Q: The target is a DUF6966 domain-containing protein from the Pseudomonas syringae group.

Target sequence: MDKKTEELISLLDELIAVLESDGEEHWSQWMRDARSQLANSDPSGIAKLRSAYGGMGSFNDLVLGQSYRDGVLCWKSGYGELNQRFYGLRDEVYRVLGDCCLC

Starting minibinder: MSELERIVEEIRELFAKGPGGSTRVYFAVLDKLVENGPSSLTPAEKEFLIFAYERNAKRYPDKAELFERLLREAMKQ

Predicted complex (target, then binder):
């Protein structure tokens, strides 16, 4: 496994932990699937990751720290710090993806 | 269909072309706005729509006017 793939897996582990700490199941499963593909040297993992960053409604539009109950949105305690860490990890994964040639 | 309904449907159509998965709360708030009017939105919901506008306008500058029109409707008293 090359060093870029190891770096991606390490970043994905941190990103998955942040997503799951907020109960975000859709994107956590997406990232777990991509991680599994990368761990098995499957180049589909790169494509899976890149497809998350495209278009409106994609991973780029995700906001964490929300609780939506009975038609009312509330912000969880600490949501600012949660999103700052999330945004940092999301951006770092995207940066590493930009130089990958595993397609 | 009201102007607000048309704005929200246009936004929904734009998001339907994408990969999805990140907009459930956004559209739940927008549906509340359409159904019950801007006075039905809590301060937290209005704050979220302001935050969403700032990000959407920055990331999708060719659609910024559409998101601005939505925000203006949401902030009416």
């Amino acid at each position: 496994m090359d060093k870029k793939t190891e770096e991606l897996i390490s970043l994905l582990d941190e990103l998955i932990a942040v997503l799951e700490s907020d109960g975000e199941e859709h994107w956590s499963q997406w990232m777990r699937d991509a991680r599994s593909q990368l761990a098995n040297s499957d180049p589909s993992g790169i494509a899976k990751l890149r497809s998350a960053y495209g278009g409106m409604g994609s991973f780029n539009d995700l906001v964490l720290g929300q609780s939506y109950r009975d038609g009312v949105l509330c912000w969880k305690s600490g949501y600012g710090e949660l999103n700052q860490r999330f945004y940092g990890l999301r951006d770092e994964v995207y940066r590493v993806l930009g130089d990958c040639c595993l397609c | 269909m009201s102007e607000l309904e048309r704005i929200v449907e246009e936004i929904r159509e734009l998001f339907a072309k994408g990969p999805g998965g990140s907009t459930r709360v956004y559209f739940a708030v927008l549906d509340k706005l359409v159904e019950n009017g801007p006075s039905s939105l809590t301060p937290a919901e209005k704050e979220f729509l302001i935050f969403a506008y700032e990000r959407n306008a920055k990331r999708y500058p060719d659609k910024a006017e559409l998101f601005e029109r939505l925000l203006r409707e949401a902030m009416k008293q």

A: All structures and outcomes here are computed predictions, and none has been confirmed by experiment.

Q: What does the first step, G21R in the binder's second helix, do?

A: Predicted binding is much stronger, so this design becomes the reference, the best so far on which new substitutions are made. Glycine offers only a backbone hydrogen bond to target W27. Arginine hydrogen bonds to the backbone of target D22 and G23, while its own backbone bonds to target E24. A long, positive side chain plausibly suits this acidic patch, despite target K76 nearby. Binder G18 also gains a bond to target H26 and binder S22 engages target V63, while binder P19 leaves the target loop around G55.

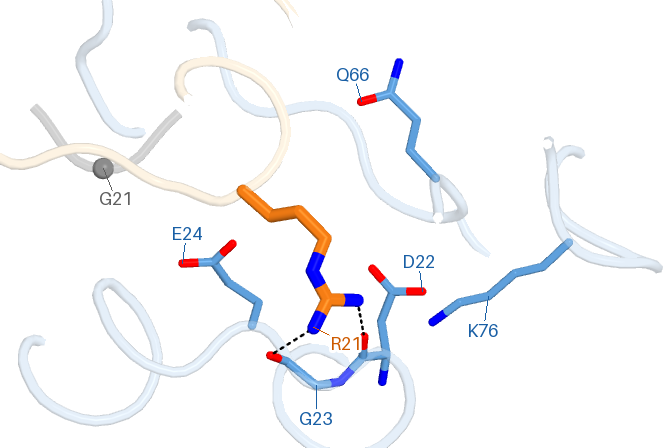
G21R near target D22, G23, E24 and K76, with the old binder laid onto the new pose, the old residue gray, the new one orange and target residues blue. Throughout, dashed lines are the polar contacts of just the one model drawn; the discussion ignores those that don't recur across predictions.

Q: What about L14S in the binder's first helix, with F48H in its third?

A: The pair comes out behind in the prediction and is dropped. Serine still touches target M56, though it has less nonpolar surface than leucine. Binder F48 lies against target Q66, L73 and W75; histidine keeps L73 and hydrogen bonds to Q66, but loses W75. Reduced hydrophobic contact at either position could be responsible.

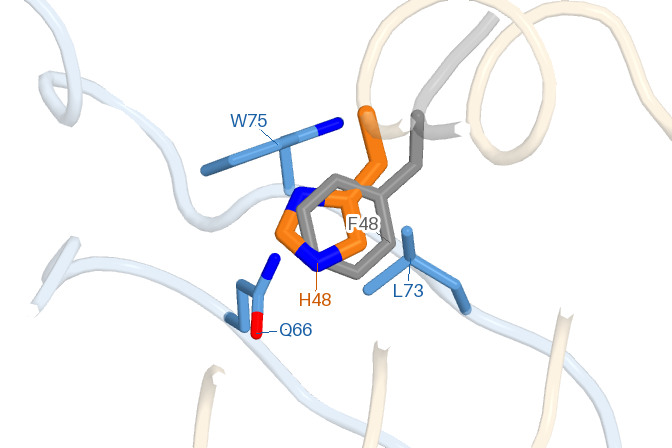
F48H beside target Q66, L73 and W75.

Q: How does reversing a binder charge with R21E turn out?

A: It is predicted to bind far worse, so arginine stays. The variant has no reliable placement on the target, leaving no new contacts to read. Glutamate cannot donate arginine's hydrogen bonds to the target backbone, and target D22 and E24 probably repel it.

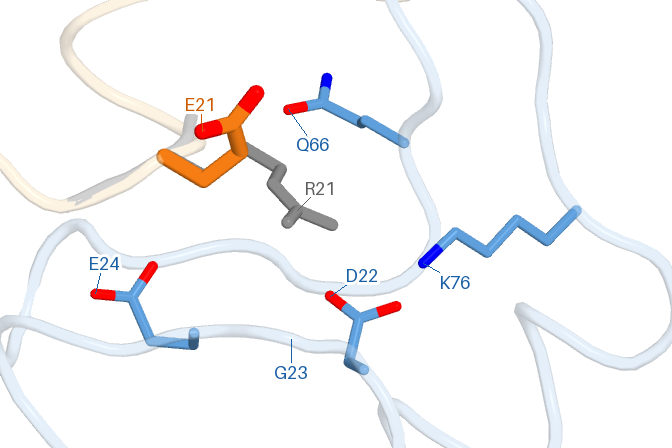
R21E with target D22, G23, E24 and K76.

Q: And S22V together with F67S?

A: Predicted binding is much weaker, and neither is kept. In the reference, binder S22 rests against target V63 and hydrogen bonds to its backbone, while F67, in the binder's fourth helix, touches target M56. Valine lacks the hydroxyl and serine lacks the ring, but the variant's pose is uncertain and the two effects cannot be separated.

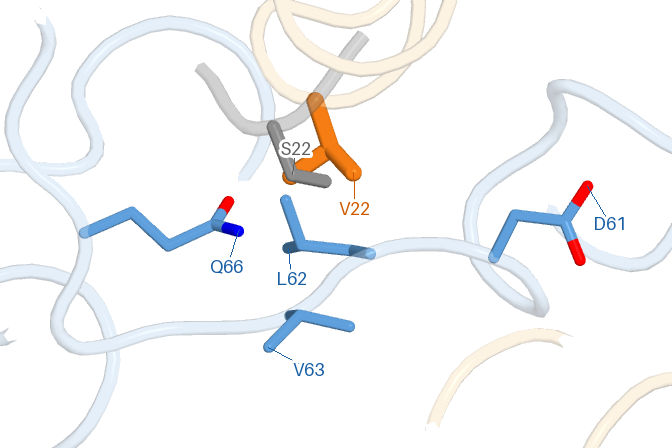
S22V among target D61, L62, V63 and Q66.

Q: What happens with A28K in the binder's second helix?

A: It is predicted to be very harmful, and alanine remains. Both side chains contact target Y68, but with lysine, binder V25 loses target Q66 and binder E45 loses its hydrogen bond to the backbone of target L73. The longer chain may disturb a close fit that alanine allows.

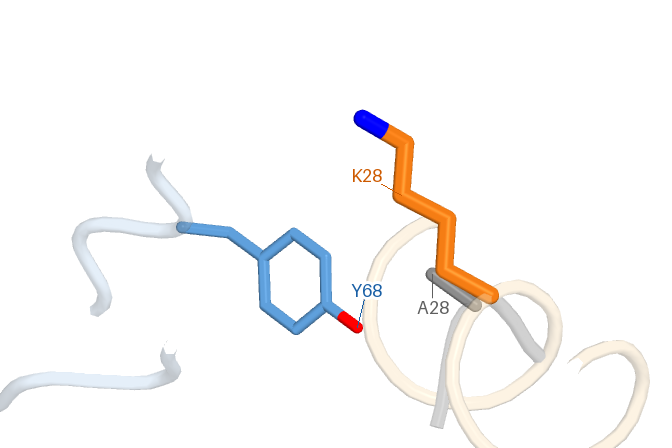
A28K next to target Y68.

Q: How does R55F, in the binder's third helix, fare?

A: It comes out behind in the prediction, leaving the reference unchanged. Arginine hydrogen bonds to the backbone of target D61, whereas phenylalanine can only lean on that residue. Binder E45 also loses its bond to target L73, and binder Y60 its packing against target G55. A nonpolar ring seems a poor exchange for a donor beside an acidic residue.

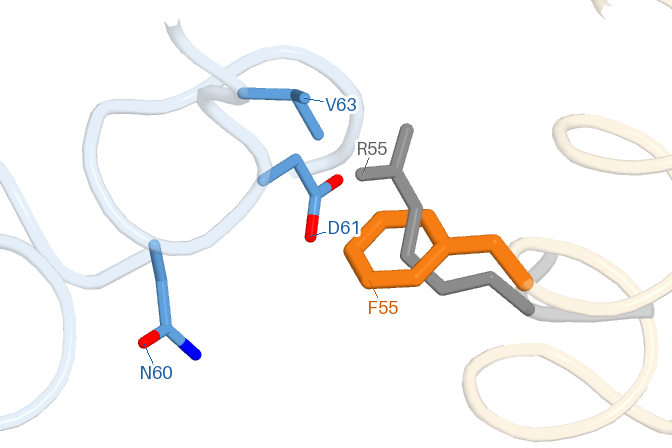
R55F near target N60, D61 and V63.

Q: What about F15L, in the loop after the binder's first helix?

A: The variant is predicted to bind far worse and is set aside. Phenylalanine lies over target M56 and G57, and with leucine no dependable pose emerges. Since glycine leaves the target's backbone exposed, a broad, flat ring may cover it better than a branched side chain.

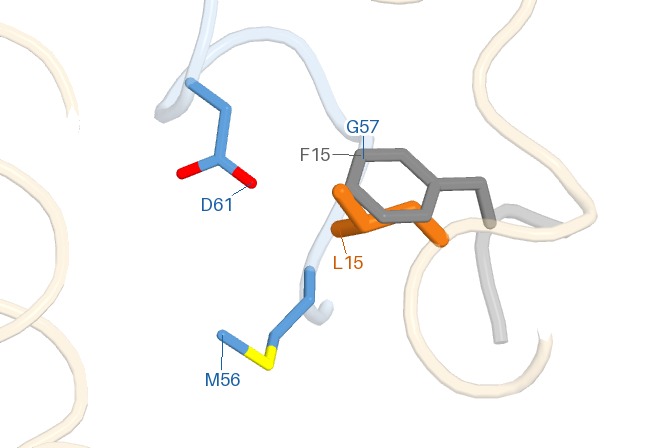
F15L with target M56, G57 and D61.

Q: And F15M combined with F48E?

A: Predicted binding is weaker, so both phenylalanines stay. Methionine keeps target M56 but misses G57. Glutamate hydrogen bonds to target Q66 but gives up the hydrophobic L73 and W75. The binder also shifts, with its S22 gaining bonds to target W27 and S58 and its R21 losing those to target D22 and G23. Losing either ring could account for the decline.

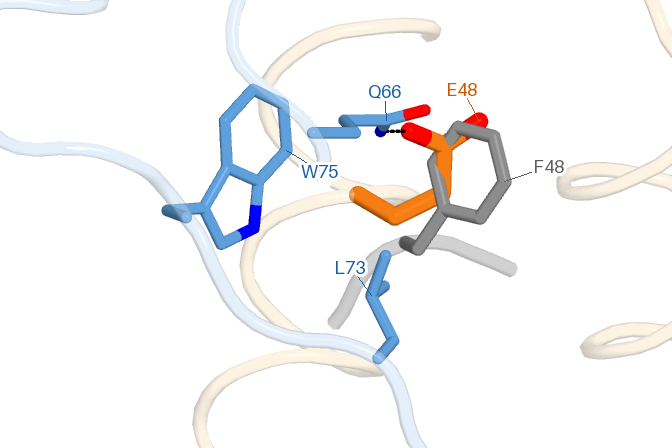
F48E beside target Q66, L73 and W75.

Q: What does A44V do in the binder's third helix?

A: It comes out ahead in the prediction and joins G21R in the reference. Alanine hardly reaches target L73, while valine packs against it, and binder V25 now meets L73 too. The added methyl groups appear to fill out a small hydrophobic cluster around this target strand residue.

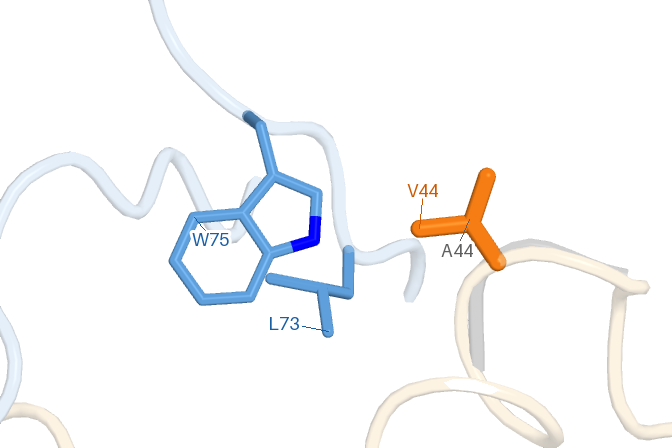
A44V with target L73 and W75.

Q: How about R21H with E45R?

A: Together they are predicted to be very harmful, and both are discarded. In the current reference, binder R21 forms a salt bridge with target D22 and bonds to the backbone of D22 and Q66. Binder E45 touches target L73 and bonds to its backbone. Histidine is shorter than arginine and mostly neutral, while E45R replaces an acceptor with a donor. Either could matter, but the variant cannot be placed with confidence.

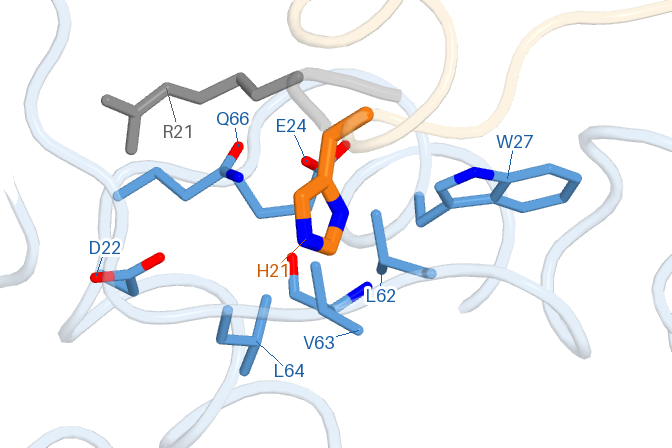
R21H laid onto the earlier design's pose, near target D22, E24, W27 and Q66.

Q: What comes of pairing F48Y and R55Q?

A: This step falls far behind in the prediction and is not carried forward. Tyrosine retains phenylalanine's contacts with target Q66 and L73. Glutamine makes no lasting contact, whereas arginine both touches and hydrogen bonds to target D61. The pose moves, and binder R21 trades its backbone bond to target E24 for one to target G57. These contacts cast more suspicion on R55Q, though the pair does not isolate it.

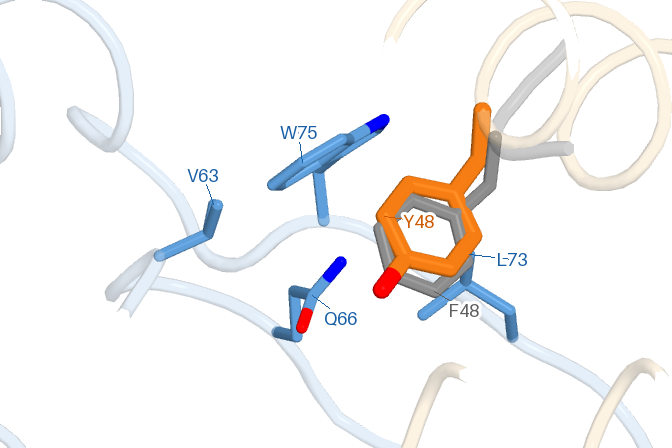
F48Y among target V63, Q66, L73 and W75.

Q: And E45T with R59Q, both in the binder's third helix?

A: They are predicted to bind far worse as a pair, so the reference holds. Binder R59 makes a salt bridge with target D61 and bonds to the backbone of target N60. Neutral glutamine would avoid the like charge of nearby target R90, but forfeit that bridge. Threonine may be too short to replace binder E45 at the backbone of target L73. With no trustworthy pose, both explanations remain tentative.

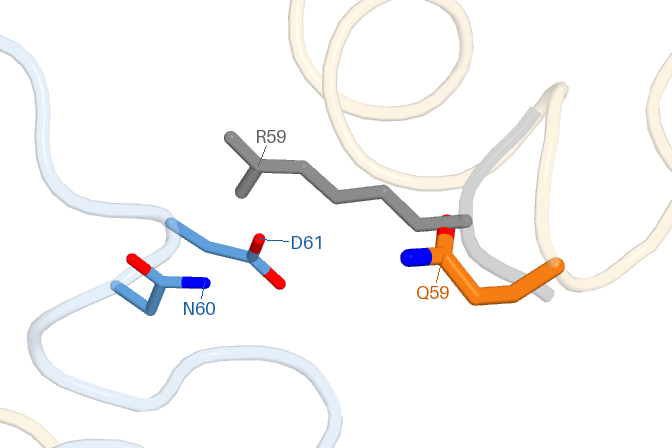
R59Q laid onto the earlier design's pose, beside target N60 and D61.

Q: What does R55L do alone?

A: Predicted binding is much weaker, and arginine is retained. The binder finds no convincing position. Leucine has neither a positive charge nor a side-chain donor for the backbone of target D61. Taken with phenylalanine and glutamine, this suggests that the site favors arginine's combination of reach, charge and hydrogen bonding.

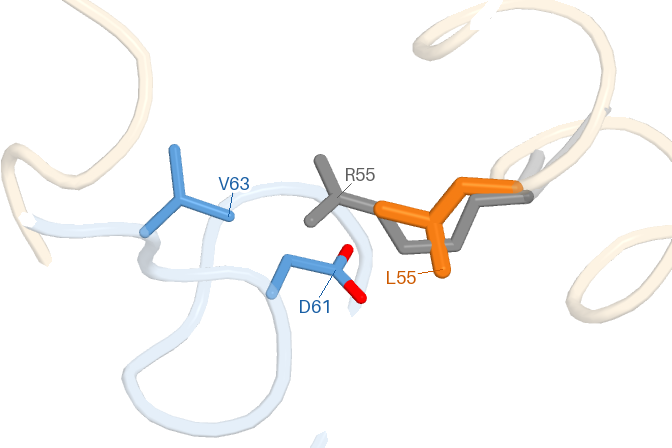
R55L laid onto the earlier design's pose, near target D61 and V63.

Q: How does the binder loop substitution A16I fare with F48Y?

A: The pair is predicted to bind better, and both enter the reference. Alanine only grazes target M56. Isoleucine packs against target W27, G55, G57 and S58, and its backbone hydrogen bonds to that of M56, so its bulk may help seat one loop against the other. Tyrosine keeps target Q66 and L73 and adds W75.

Neither substitution can take the credit alone. Tyrosine can evidently be accommodated, however, which adds to the suspicion that R55Q drives the earlier loss.

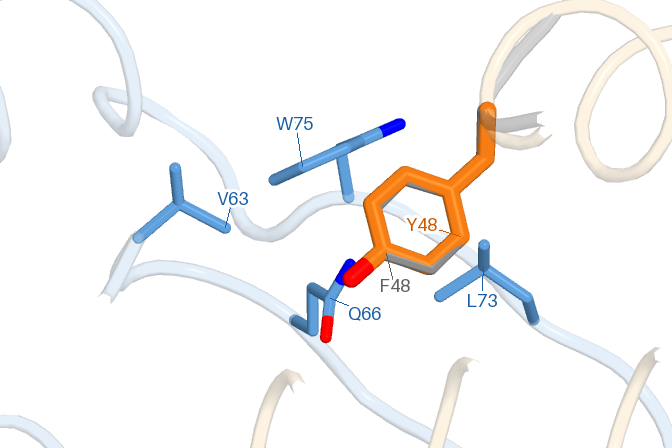
F48Y with target V63, Q66, L73 and W75.

Q: What about S22T and V29S in the binder's second helix?

A: They come out far behind in the prediction and are left out. Threonine preserves serine's contacts with target V63 and adds L62. Binder V29 only brushes target Y68, and serine there has no consistent partner. These local changes do not explain so large a drop. A shift in pose may contribute, as binder I16 loses target W27, and binder G18 and R21 lose their backbone bonds to target H26 and E24.

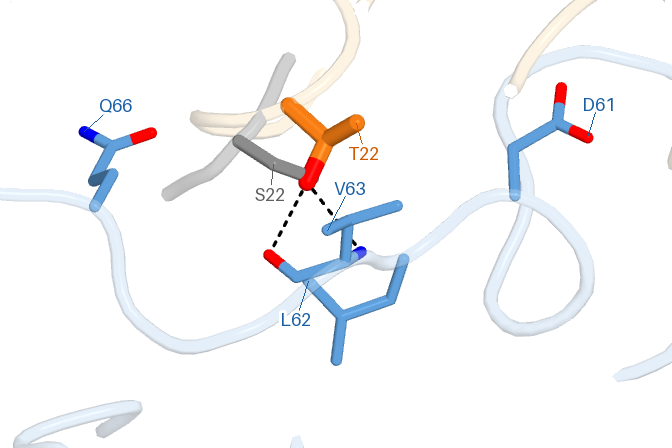
S22T among target D61, L62, V63 and Q66.

Q: What is the effect of F67I in the binder's fourth helix?

A: It is predicted to be harmless but brings no clear gain, so the reference keeps phenylalanine. The ring rests on target M56, which isoleucine scarcely reaches. Binder N56 picks up a contact with that methionine, perhaps making up the difference.

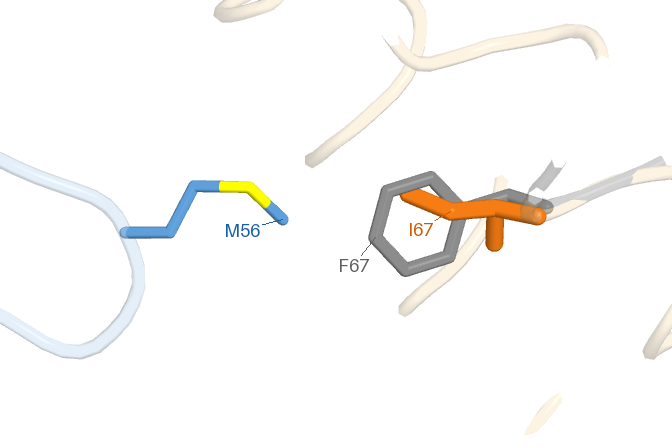
F67I next to target M56.

Q: And E45L with Y60W?

A: The variant is predicted to bind far worse, and neither is adopted. Y60, in a binder loop, hydrogen bonds to target D61 and the backbone of G55 while packing against M56 and D61. Tryptophan is bulkier and lacks the hydroxyl, and leucine cannot reproduce the side-chain bond from binder E45 to target L73. Either polar loss could matter, though the pose is too uncertain to tell.

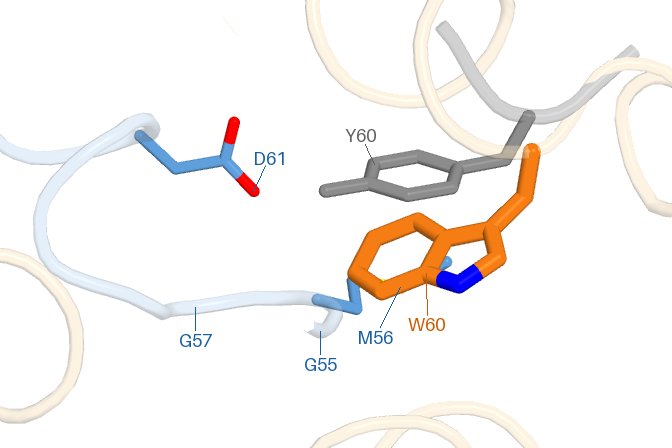
Y60W laid onto the earlier design's pose, near target G55, M56, G57 and D61.

Q: Which design is best overall?

A: The one carrying G21R, A44V, A16I and F48Y. It is predicted to bind far better than the start, and its interface is modelled with confidence.

Final sequence: MSELERIVEEIRELFIKGPGRSTRVYFAVLDKLVENGPSSLTPVEKEYLIFAYERNAKRYPDKAELFERLLREAMKQ

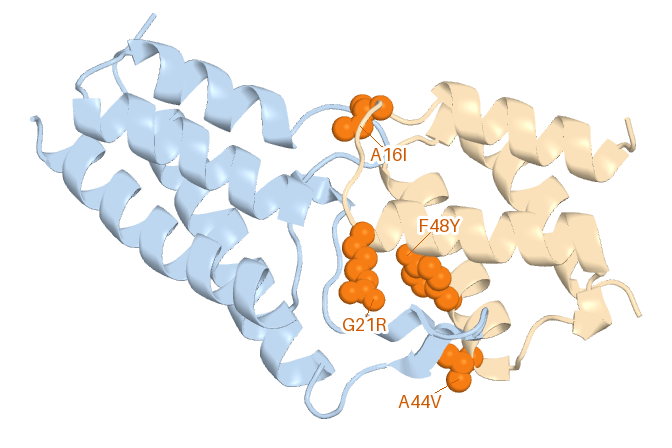
The whole final complex, with the target pale blue, the binder pale orange and the side chains that differ from the start as orange spheres.

Q: What does this target want from a binder?

A: The predictions favor arginine at two acidic patches, with binder position 21 facing target D22 and E24, and position 55 reaching the backbone of target D61. Binder R59 and Y60 add bonds around D61, while binder S22 and E45 bond to the backbone of target V63 and L73. Those four look worth keeping, although the evidence comes only from paired substitutions.

Nonpolar contact is favored in two regions. The target loop from G55 to S58 takes an aromatic ring at binder position 15, accompanied in the best design by I16. The target strands bearing Q66, Y68, L73 and W75 suit valine at binder position 44, phenylalanine or tyrosine at 48, and a small alanine at 28. Binder position 67 accepts either phenylalanine or isoleucine.

On the binder, the predictions argue against a negative charge at 21, lysine at 28, leucine at 15 and nonpolar replacements at 55. They also suggest caution about trading the hydrophobic ring at 48 for a hydrogen bond.